Substitutions in an antibody against an Atopomonas protein

The surface covered by this antibody Fv spanned two helices, the edge of a strand and neighboring loops of a putative polyhydroxyalkanoic acid system protein from Atopomonas. All structures were computer models, and every effect on binding was predicted from them, not measured.

Target sequence: MAIRIERDHALGLDEARNRAEQLAAKLAQKFDVRYRWEGNTLQFKRSGVDGKIDVAEHRIALFMSLGLMLAPLAGTIRGEIEKTLDQWLEE

Starting antibody: VH: QVQLVQSGGGVVQPRRSLRLSCAASGFTFSDHSMHWVRQAPGKGLEWVAVIIRKGGDEYYADSVKGRFTVSRDNSKNTLYLQMNSLRAEDTSVYYCARSGIRYDPRTGRYIRDHTWGQGTLVTVSS VL: QPVLTQPPSASGSPGQRVTISCSGSSSNIGKTGINWYQQLPGTAPKLLIYSNKNRPSGVPDRFSGSKSGTSASLAISGLQSEDEAVYYCAARMLLDHIVYVFGGGTKLTVL

Structure prediction before any mutation:
Amino acid sequence: MAIRIERDHALGLDEARNRAEQLAAKLAQKFDVRYRWEGNTLQFKRSGVDGKIDVAEHRIALFMSLGLMLAPLAGTIRGEIEKTLDQWLEE
Amino acid sequence: QVQLVQSGGGVVQPRRSLRLSCAASGFTFSDHSMHWVRQAPGKGLEWVAVIIRKGGDEYYADSVKGRFTVSRDNSKNTLYLQMNSLRAEDTSVYYCARSGIRYDPRTGRYIRDHTWGQGTLVTVSS
Amino acid sequence: QPVLTQPPSASGSPGQRVTISCSGSSSNIGKTGINWYQQLPGTAPKLLIYSNKNRPSGVPDRFSGSKSGTSASLAISGLQSEDEAVYYCAARMLLDHIVYVFGGGTKLTVL
């Protein structure tokens, strides 16, 4: 099961990286997963989850691949990420 | 072009209710998060509430939580603030505000674009 | 105690540069971007700076913003009489839910 979400933004790269890391920390706490930066991409990896957040000057793109154990939760996970990203666009 | 026109203000007694309206035009209403911000006479700005675009989640300042409800009717392009259990400290000019981004073809960049209504006075007085 | 602290007033003469400070904490300015709003007398506020340093369309480049640690600054160069207004900084308080706060405002007088 794959989750793909993209959003345009006006934050600029530095602030978008800051917000992306805060989203990643929230997800890490909720799903007990670790994350790290590779350039402008946050990487997530744990058994059953493979994901990334690509951060650019005017766009953020999130991809997550969910294994069988988490696939039934894909809709809930997608909804929560979309809610958080839409909150990011509020300032 | 983009306009937010407010109505519903006035004088009201404490512990009563009042509903403010903010009519939108010149943009796709459902694509934008909408805020309420208030300003007591002679005082600074205080954020009150937001209703987020798309999913419609609502968030409130602690000072109004449990008493105020923000809502929207996309078919009427109208934002509302239901104010219950009003107190003297709620006396303020209330502004609605649109937040969001737009593409600027001149620069090829997305920019933040905010629009505010004209404000409406609510006076809570015995 | 206000969450975001601004000086209550500032002043300058036409053509001068003025700065307005905004002090917060690691839980707001340290974690989120800061906006600046201009409120001319008798009018609604207007977004002046967003995400620390970005200008909306129609805001001249003599307005600039910066952030360092838990403090932010709005700078106005080439001061003009129409810049006389109240200036507010604003930020989000927490990222696990949305709470927005304004500073107390700084009244700028052009001498």

HC and LC mark the antibody's heavy and light chains, numbered sequentially along each, and residues without a chain label belong to the target. The site included Arg7 to Gly12, a helix face from Glu15 to Gln22, the loop at Glu57 and His58, and the stretch from Lys83 to Glu91. Each candidate was made from the current lead and compared with it.

1. If tested, HC R53W with LC K31L should come out far behind the starting antibody. HC Arg53 had formed a salt bridge with Asp86, despite lying near the like-charged Arg7, and the LC Lys31 backbone had hydrogen-bonded to Asn18 and Gln22. The candidate had no reliable pose. Tryptophan cannot replace a salt bridge, which may have mattered, but neither substitution was tried alone.

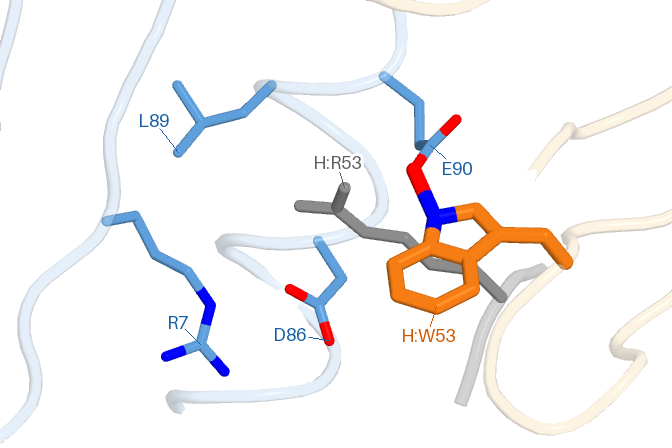
HC R53W is shown near Arg7, Asp86, Leu89 and Glu90, with the old side chain gray, the new one orange and target residues blue. The close-ups each come from a single predicted structure, whose polar contacts are dashed; a bond that most other predictions lack is treated as absent in the text.

2. For HC S99E with LC Y100M, the predicted verdict was a greatly impaired binder. HC Ser99 had hydrogen-bonded to Glu90, while LC Tyr100 had bonded to the Glu90 backbone and rested against Glu91. The model could not place this candidate with confidence. A glutamate beside these acidic residues plausibly brought repulsion, though the methionine might also have contributed.

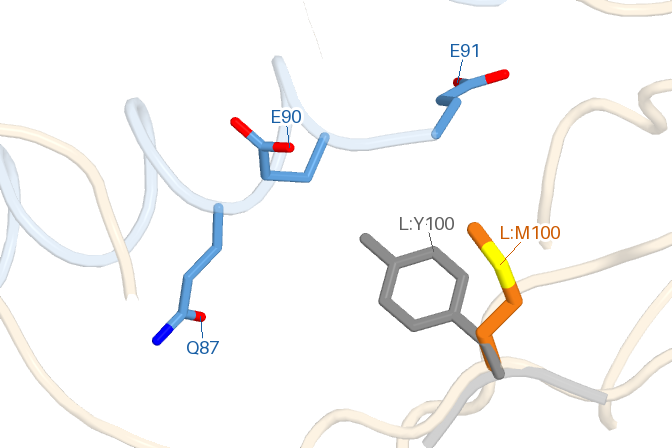
LC Y100M, laid onto the earlier design's pose, is shown with Gln87, Glu90 and Glu91.

3. Predicted binding after HC I52A and LC N35Q was reduced. HC Ile52 had only grazed Asp86 and Glu90, and LC Asn35 had only grazed Glu91. Again no dependable pose emerged, and such faint contacts did not explain the loss.

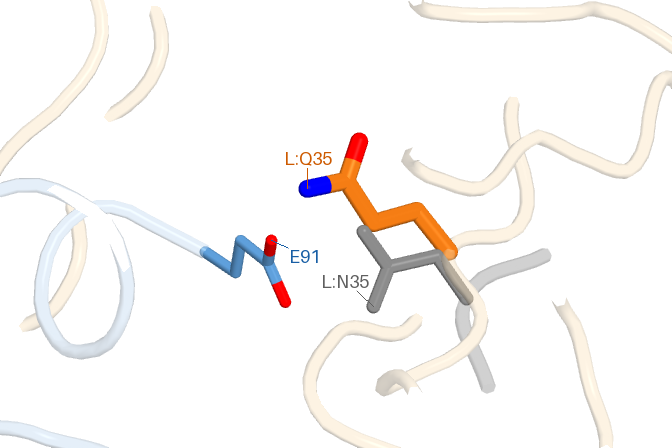
LC N35Q is shown beside Glu91.

4. LC N54Y was called favorable for predicted binding and became the current lead. The asparagine in CDR-L2 had hydrogen-bonded to the Leu11 backbone. Tyrosine instead lay against Gly12 and hydrogen-bonded to Glu57, while LC Ser51 exchanged its bond to Glu91 for one to the Leu11 backbone. Glycine leaves room for a flat ring, so tyrosine probably helped by covering that spot and reaching a second loop with its hydroxyl.

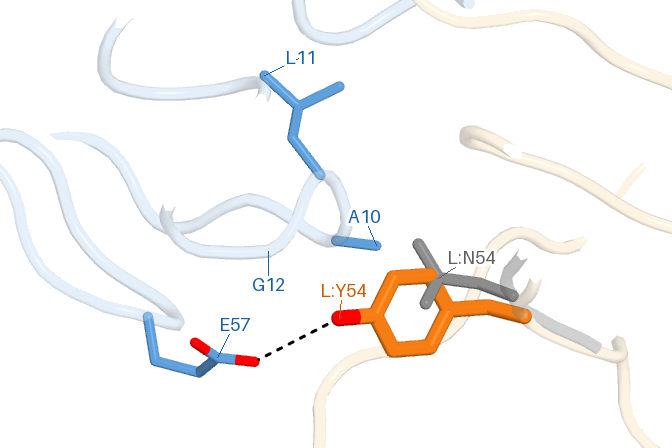
LC N54Y is shown with Ala10, Leu11, Gly12 and Glu57.

5. HC V50S with HC R112Y was expected to fall far behind the current lead. HC position 50 made no stable contact either way. In CDR-H3, tyrosine kept the arginine's packing on Glu91 but lost its hydrogen bond to the Leu89 backbone. HC His114 also lost a bond to the Glu91 backbone, although HC Arg53 gained a salt bridge with Glu90. Removing a positive charge from this acidic patch may have been costly, as may the serine's effect within the antibody.

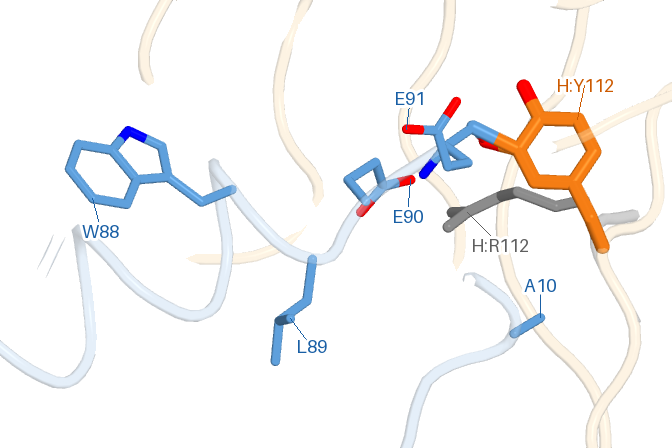
HC R112Y is shown with Ala10 and Trp88 through Glu91.

6. The modelled verdict on HC H114Q with LC R92M was an improved binder, and both were carried forward. HC Gln114 gave up the histidine's bond to the Glu91 backbone. LC Arg92, in CDR-L3, had bonded to the Gln87 backbone but sat close to Arg19, whereas methionine packed against Trp88. HC Tyr110 also gained packing on Ala10 and His58. Relief of charge repulsion was a reasonable explanation, though the substitutions were not separated.

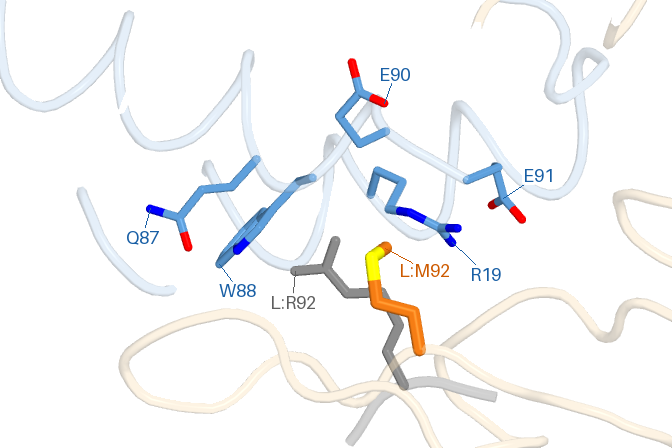
LC R92M is shown with Arg19, Gln87, Trp88, Glu90 and Glu91.

7. Binding after LC N52V was predicted to be about unchanged, so the current lead stayed. Valine preserved the asparagine's packing on Glu15 but could not make its hydrogen bond. LC Tyr54 lost its bond to Glu57, and LC Tyr100 gained packing on Glu91. The bond to Glu15 therefore seemed dispensable.

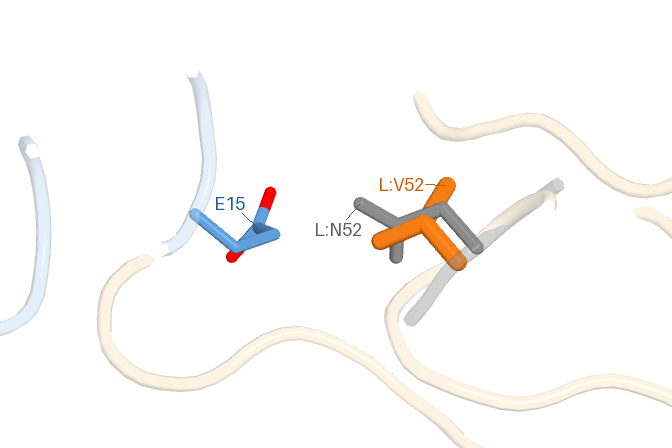
LC N52V is shown beside Glu15.

8. The computed call on LC Y50F was strongly unfavorable. This framework tyrosine had packed on Ala10, and removing only its hydroxyl left no trustworthy pose. Phenylalanine should be capable of similar packing, so that contact did not account for the result.

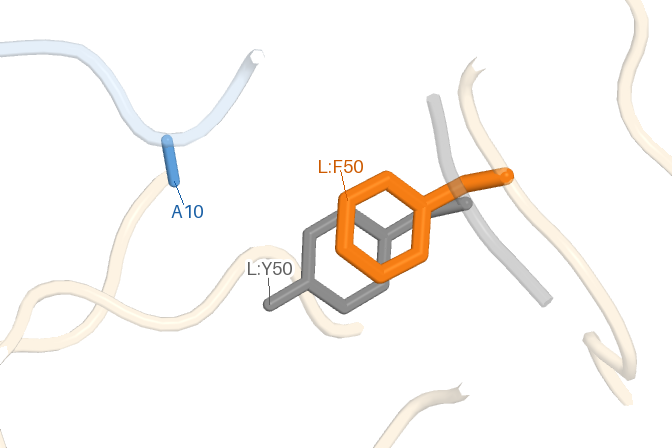
LC Y50F is shown beside Ala10.

9. LC T32S with LC Y100K was expected to finish ahead, and the candidate became the current lead. LC Thr32 had scarcely reached Glu15 and Arg19, whereas LC Ser32 hydrogen-bonded to Arg19 through its own backbone. LC Tyr100, by then only brushing Glu90 and Glu91, gave way to a lysine that formed a salt bridge with Glu91. New packing joined HC Ile52 to Gln87, LC Met92 to Arg19 and LC Leu94 to Gln22. Unlike the earlier methionine, lysine complemented the local charge, but either substitution could have driven the gain.

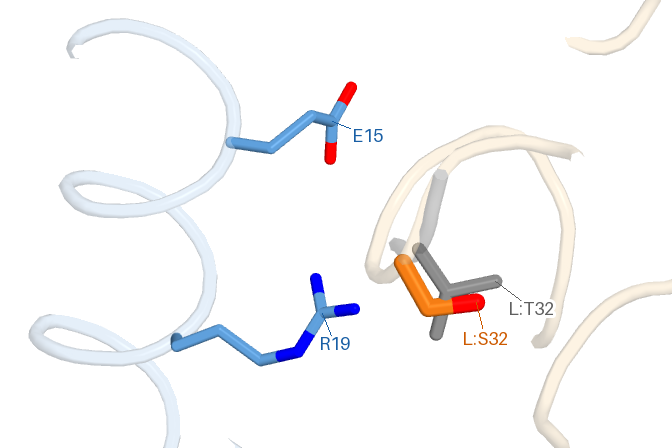
LC T32S is shown with Glu15 and Arg19.

10. HC E58K, HC Y103R and HC Y110M together gave a predicted verdict of equivalent binding and were not kept. The first two positions made no lasting target contact before or after. Methionine retained the tyrosine's packing on Asp8, Ala10 and His58, lost the hydrogen bond to Asp8 and bonded through its backbone to His58. LC Met92 shifted from Arg19 to Glu91. Extra positive charge away from the contacts brought no evident benefit.

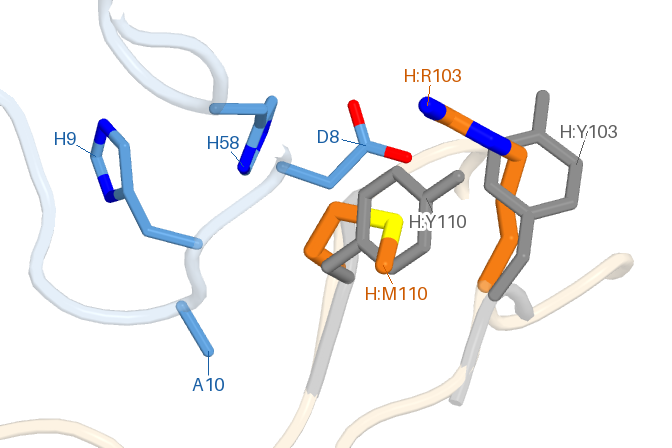
HC Y110M and HC Y103R are shown with Asp8, His9, Ala10 and His58.

11. Modelled binding after HC K54G was essentially unchanged, and the current lead remained. Neither residue engaged the target steadily from this CDR-H2 position. HC Arg112 gained a bond to the Glu91 backbone and LC Met92 packed on Glu91, without apparent advantage.

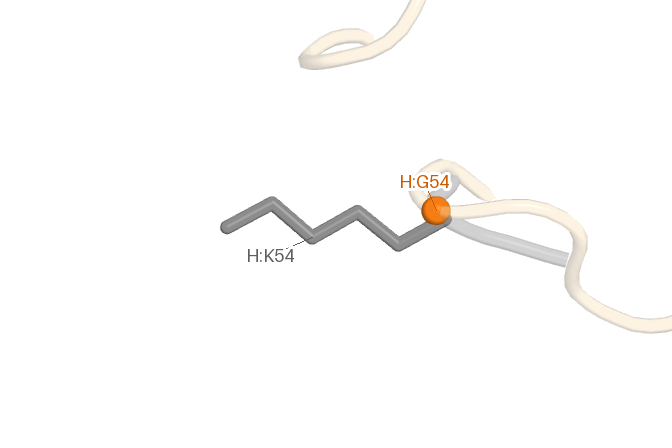
HC K54G is shown with no target residue close enough to draw.

12. LC S32E was predicted to be strongly unfavorable. The serine's backbone bond to Arg19 gave way to a salt bridge with Arg19 and a hydrogen bond to Gln22. HC Arg112 and LC Met92 gained contacts with Glu91, but CDR-L3 lost packing on Arg19 and Gln22 and the backbone bond from LC Ile98 to Gln87. These exchanges did not clearly explain so large a drop. Perhaps the longer, acidic side chain fitted poorly near Glu15.

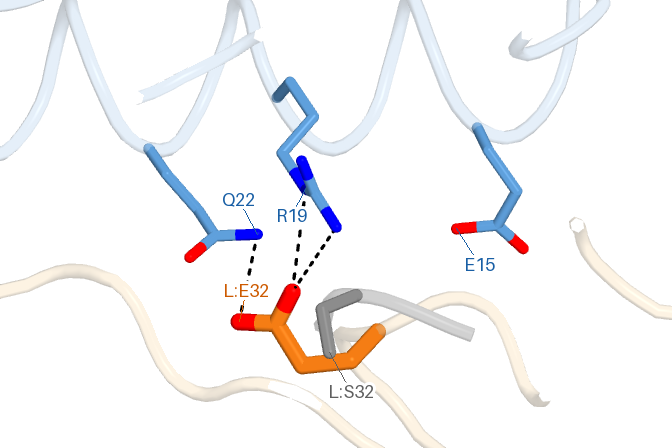
LC S32E is shown with Glu15, Arg19 and Gln22.

13. If tested, HC Y59F with HC R112K should come out level with the current lead, which was retained. Phenylalanine still packed on Gln87, and HC Asp57 supplied a hydrogen bond there in place of the tyrosine's. Lysine kept the arginine's bond to the Glu90 backbone, lost the one to Leu89 and formed a salt bridge with Glu91. Set beside the earlier tyrosine candidate, this suggested that positive charge mattered at HC position 112.

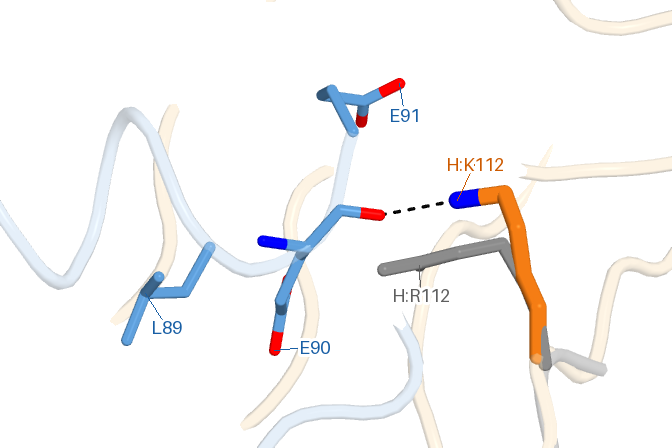
HC R112K is shown with Leu89, Glu90 and Glu91.

14. The predicted verdict for HC S33R with HC I101F was an impaired binder. HC Ser33 had made only marginal contact with Glu90, while arginine formed a salt bridge with it and bonded to the Asp86 backbone. Phenylalanine covered Asp8, His9 and Ala10 as isoleucine had. Among other shifts, HC Ile52 lost its packing on Gln87 and HC Arg112 its bond to Leu89. Crowding by either larger side chain may have outweighed the new salt bridge.

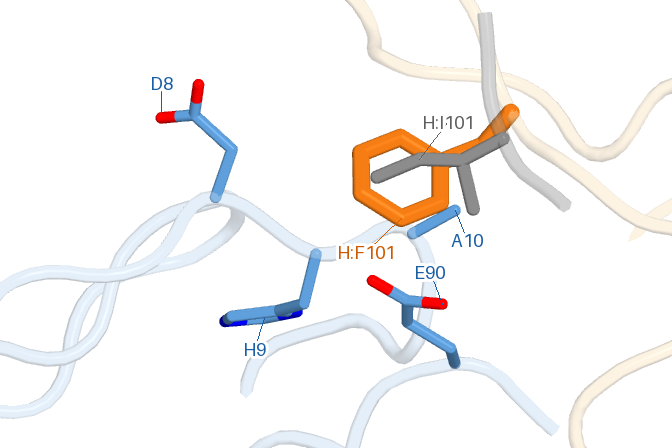
HC I101F is shown with Asp8, His9, Ala10 and Glu90.

15. Predicted binding after HC Y110M, LC I34V and LC D96P was improved, and all three were kept. Methionine again preserved packing on Asp8, Ala10 and His58 without the bond to Asp8. Neither LC Val34 nor LC Pro96 made steady contact, and the former aspartate had merely skimmed Lys26. Backbone bonds appeared from LC Lys31 to Arg19 and from LC Leu94 to Trp88, although HC Arg112, LC Met92 and LC Leu94 each lost earlier packing. Since HC Y110M had also featured in a neutral candidate, the LC substitutions may have helped by reshaping their loops.

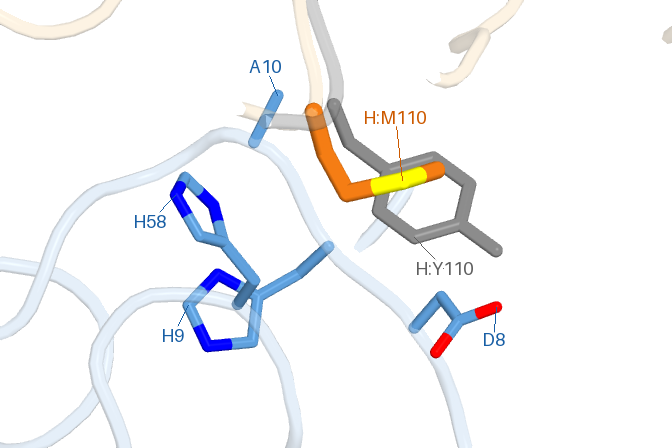
HC Y110M is shown with Asp8, His9, Ala10 and His58.

This candidate was the best overall, with a confidently modelled interface and far better predicted binding than the start. It carried HC Y110M and H114Q, together with LC T32S, I34V, N54Y, R92M, D96P and Y100K.

Final antibody: VH: QVQLVQSGGGVVQPRRSLRLSCAASGFTFSDHSMHWVRQAPGKGLEWVAVIIRKGGDEYYADSVKGRFTVSRDNSKNTLYLQMNSLRAEDTSVYYCARSGIRYDPRTGRMIRDQTWGQGTLVTVSS VL: QPVLTQPPSASGSPGQRVTISCSGSSSNIGKSGVNWYQQLPGTAPKLLIYSNKYRPSGVPDRFSGSKSGTSASLAISGLQSEDEAVYYCAAMMLLPHIVKVFGGGTKLTVL

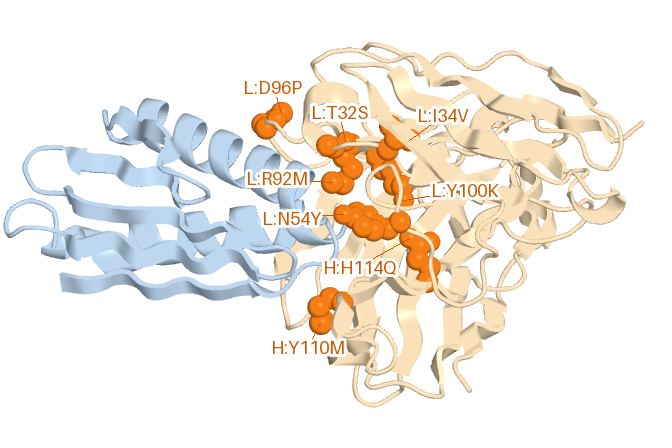
The final complex is shown with the target pale blue, the antibody pale orange and side chains that differ from the start as orange spheres.

Overall, the predictions favored positive side chains along the target's acidic end: arginine at HC 53 for Asp86, arginine or lysine at HC 112 near Glu90, and lysine at LC 100 for Glu91. They favored hydrophobic cover of the Asp8 to Ala10 stretch by HC Ile101 and HC Met110, an aromatic ring at HC 59 against Gln87, and tyrosines at LC 50 and LC 54 over Ala10 and Gly12. Near Arg19, the preferred designs had a neutral methionine at LC 92 and a small serine at LC 32, letting the CDR-L1 backbone bond to the helix. The clearest substitutions to avoid were phenylalanine at LC 50 and glutamate at LC 32. Paired substitutions also cautioned against an acid at HC 99, loss of charge at HC 53 or HC 112, and added bulk at HC 33 or HC 101, since even a new salt bridge did not ensure better predicted binding.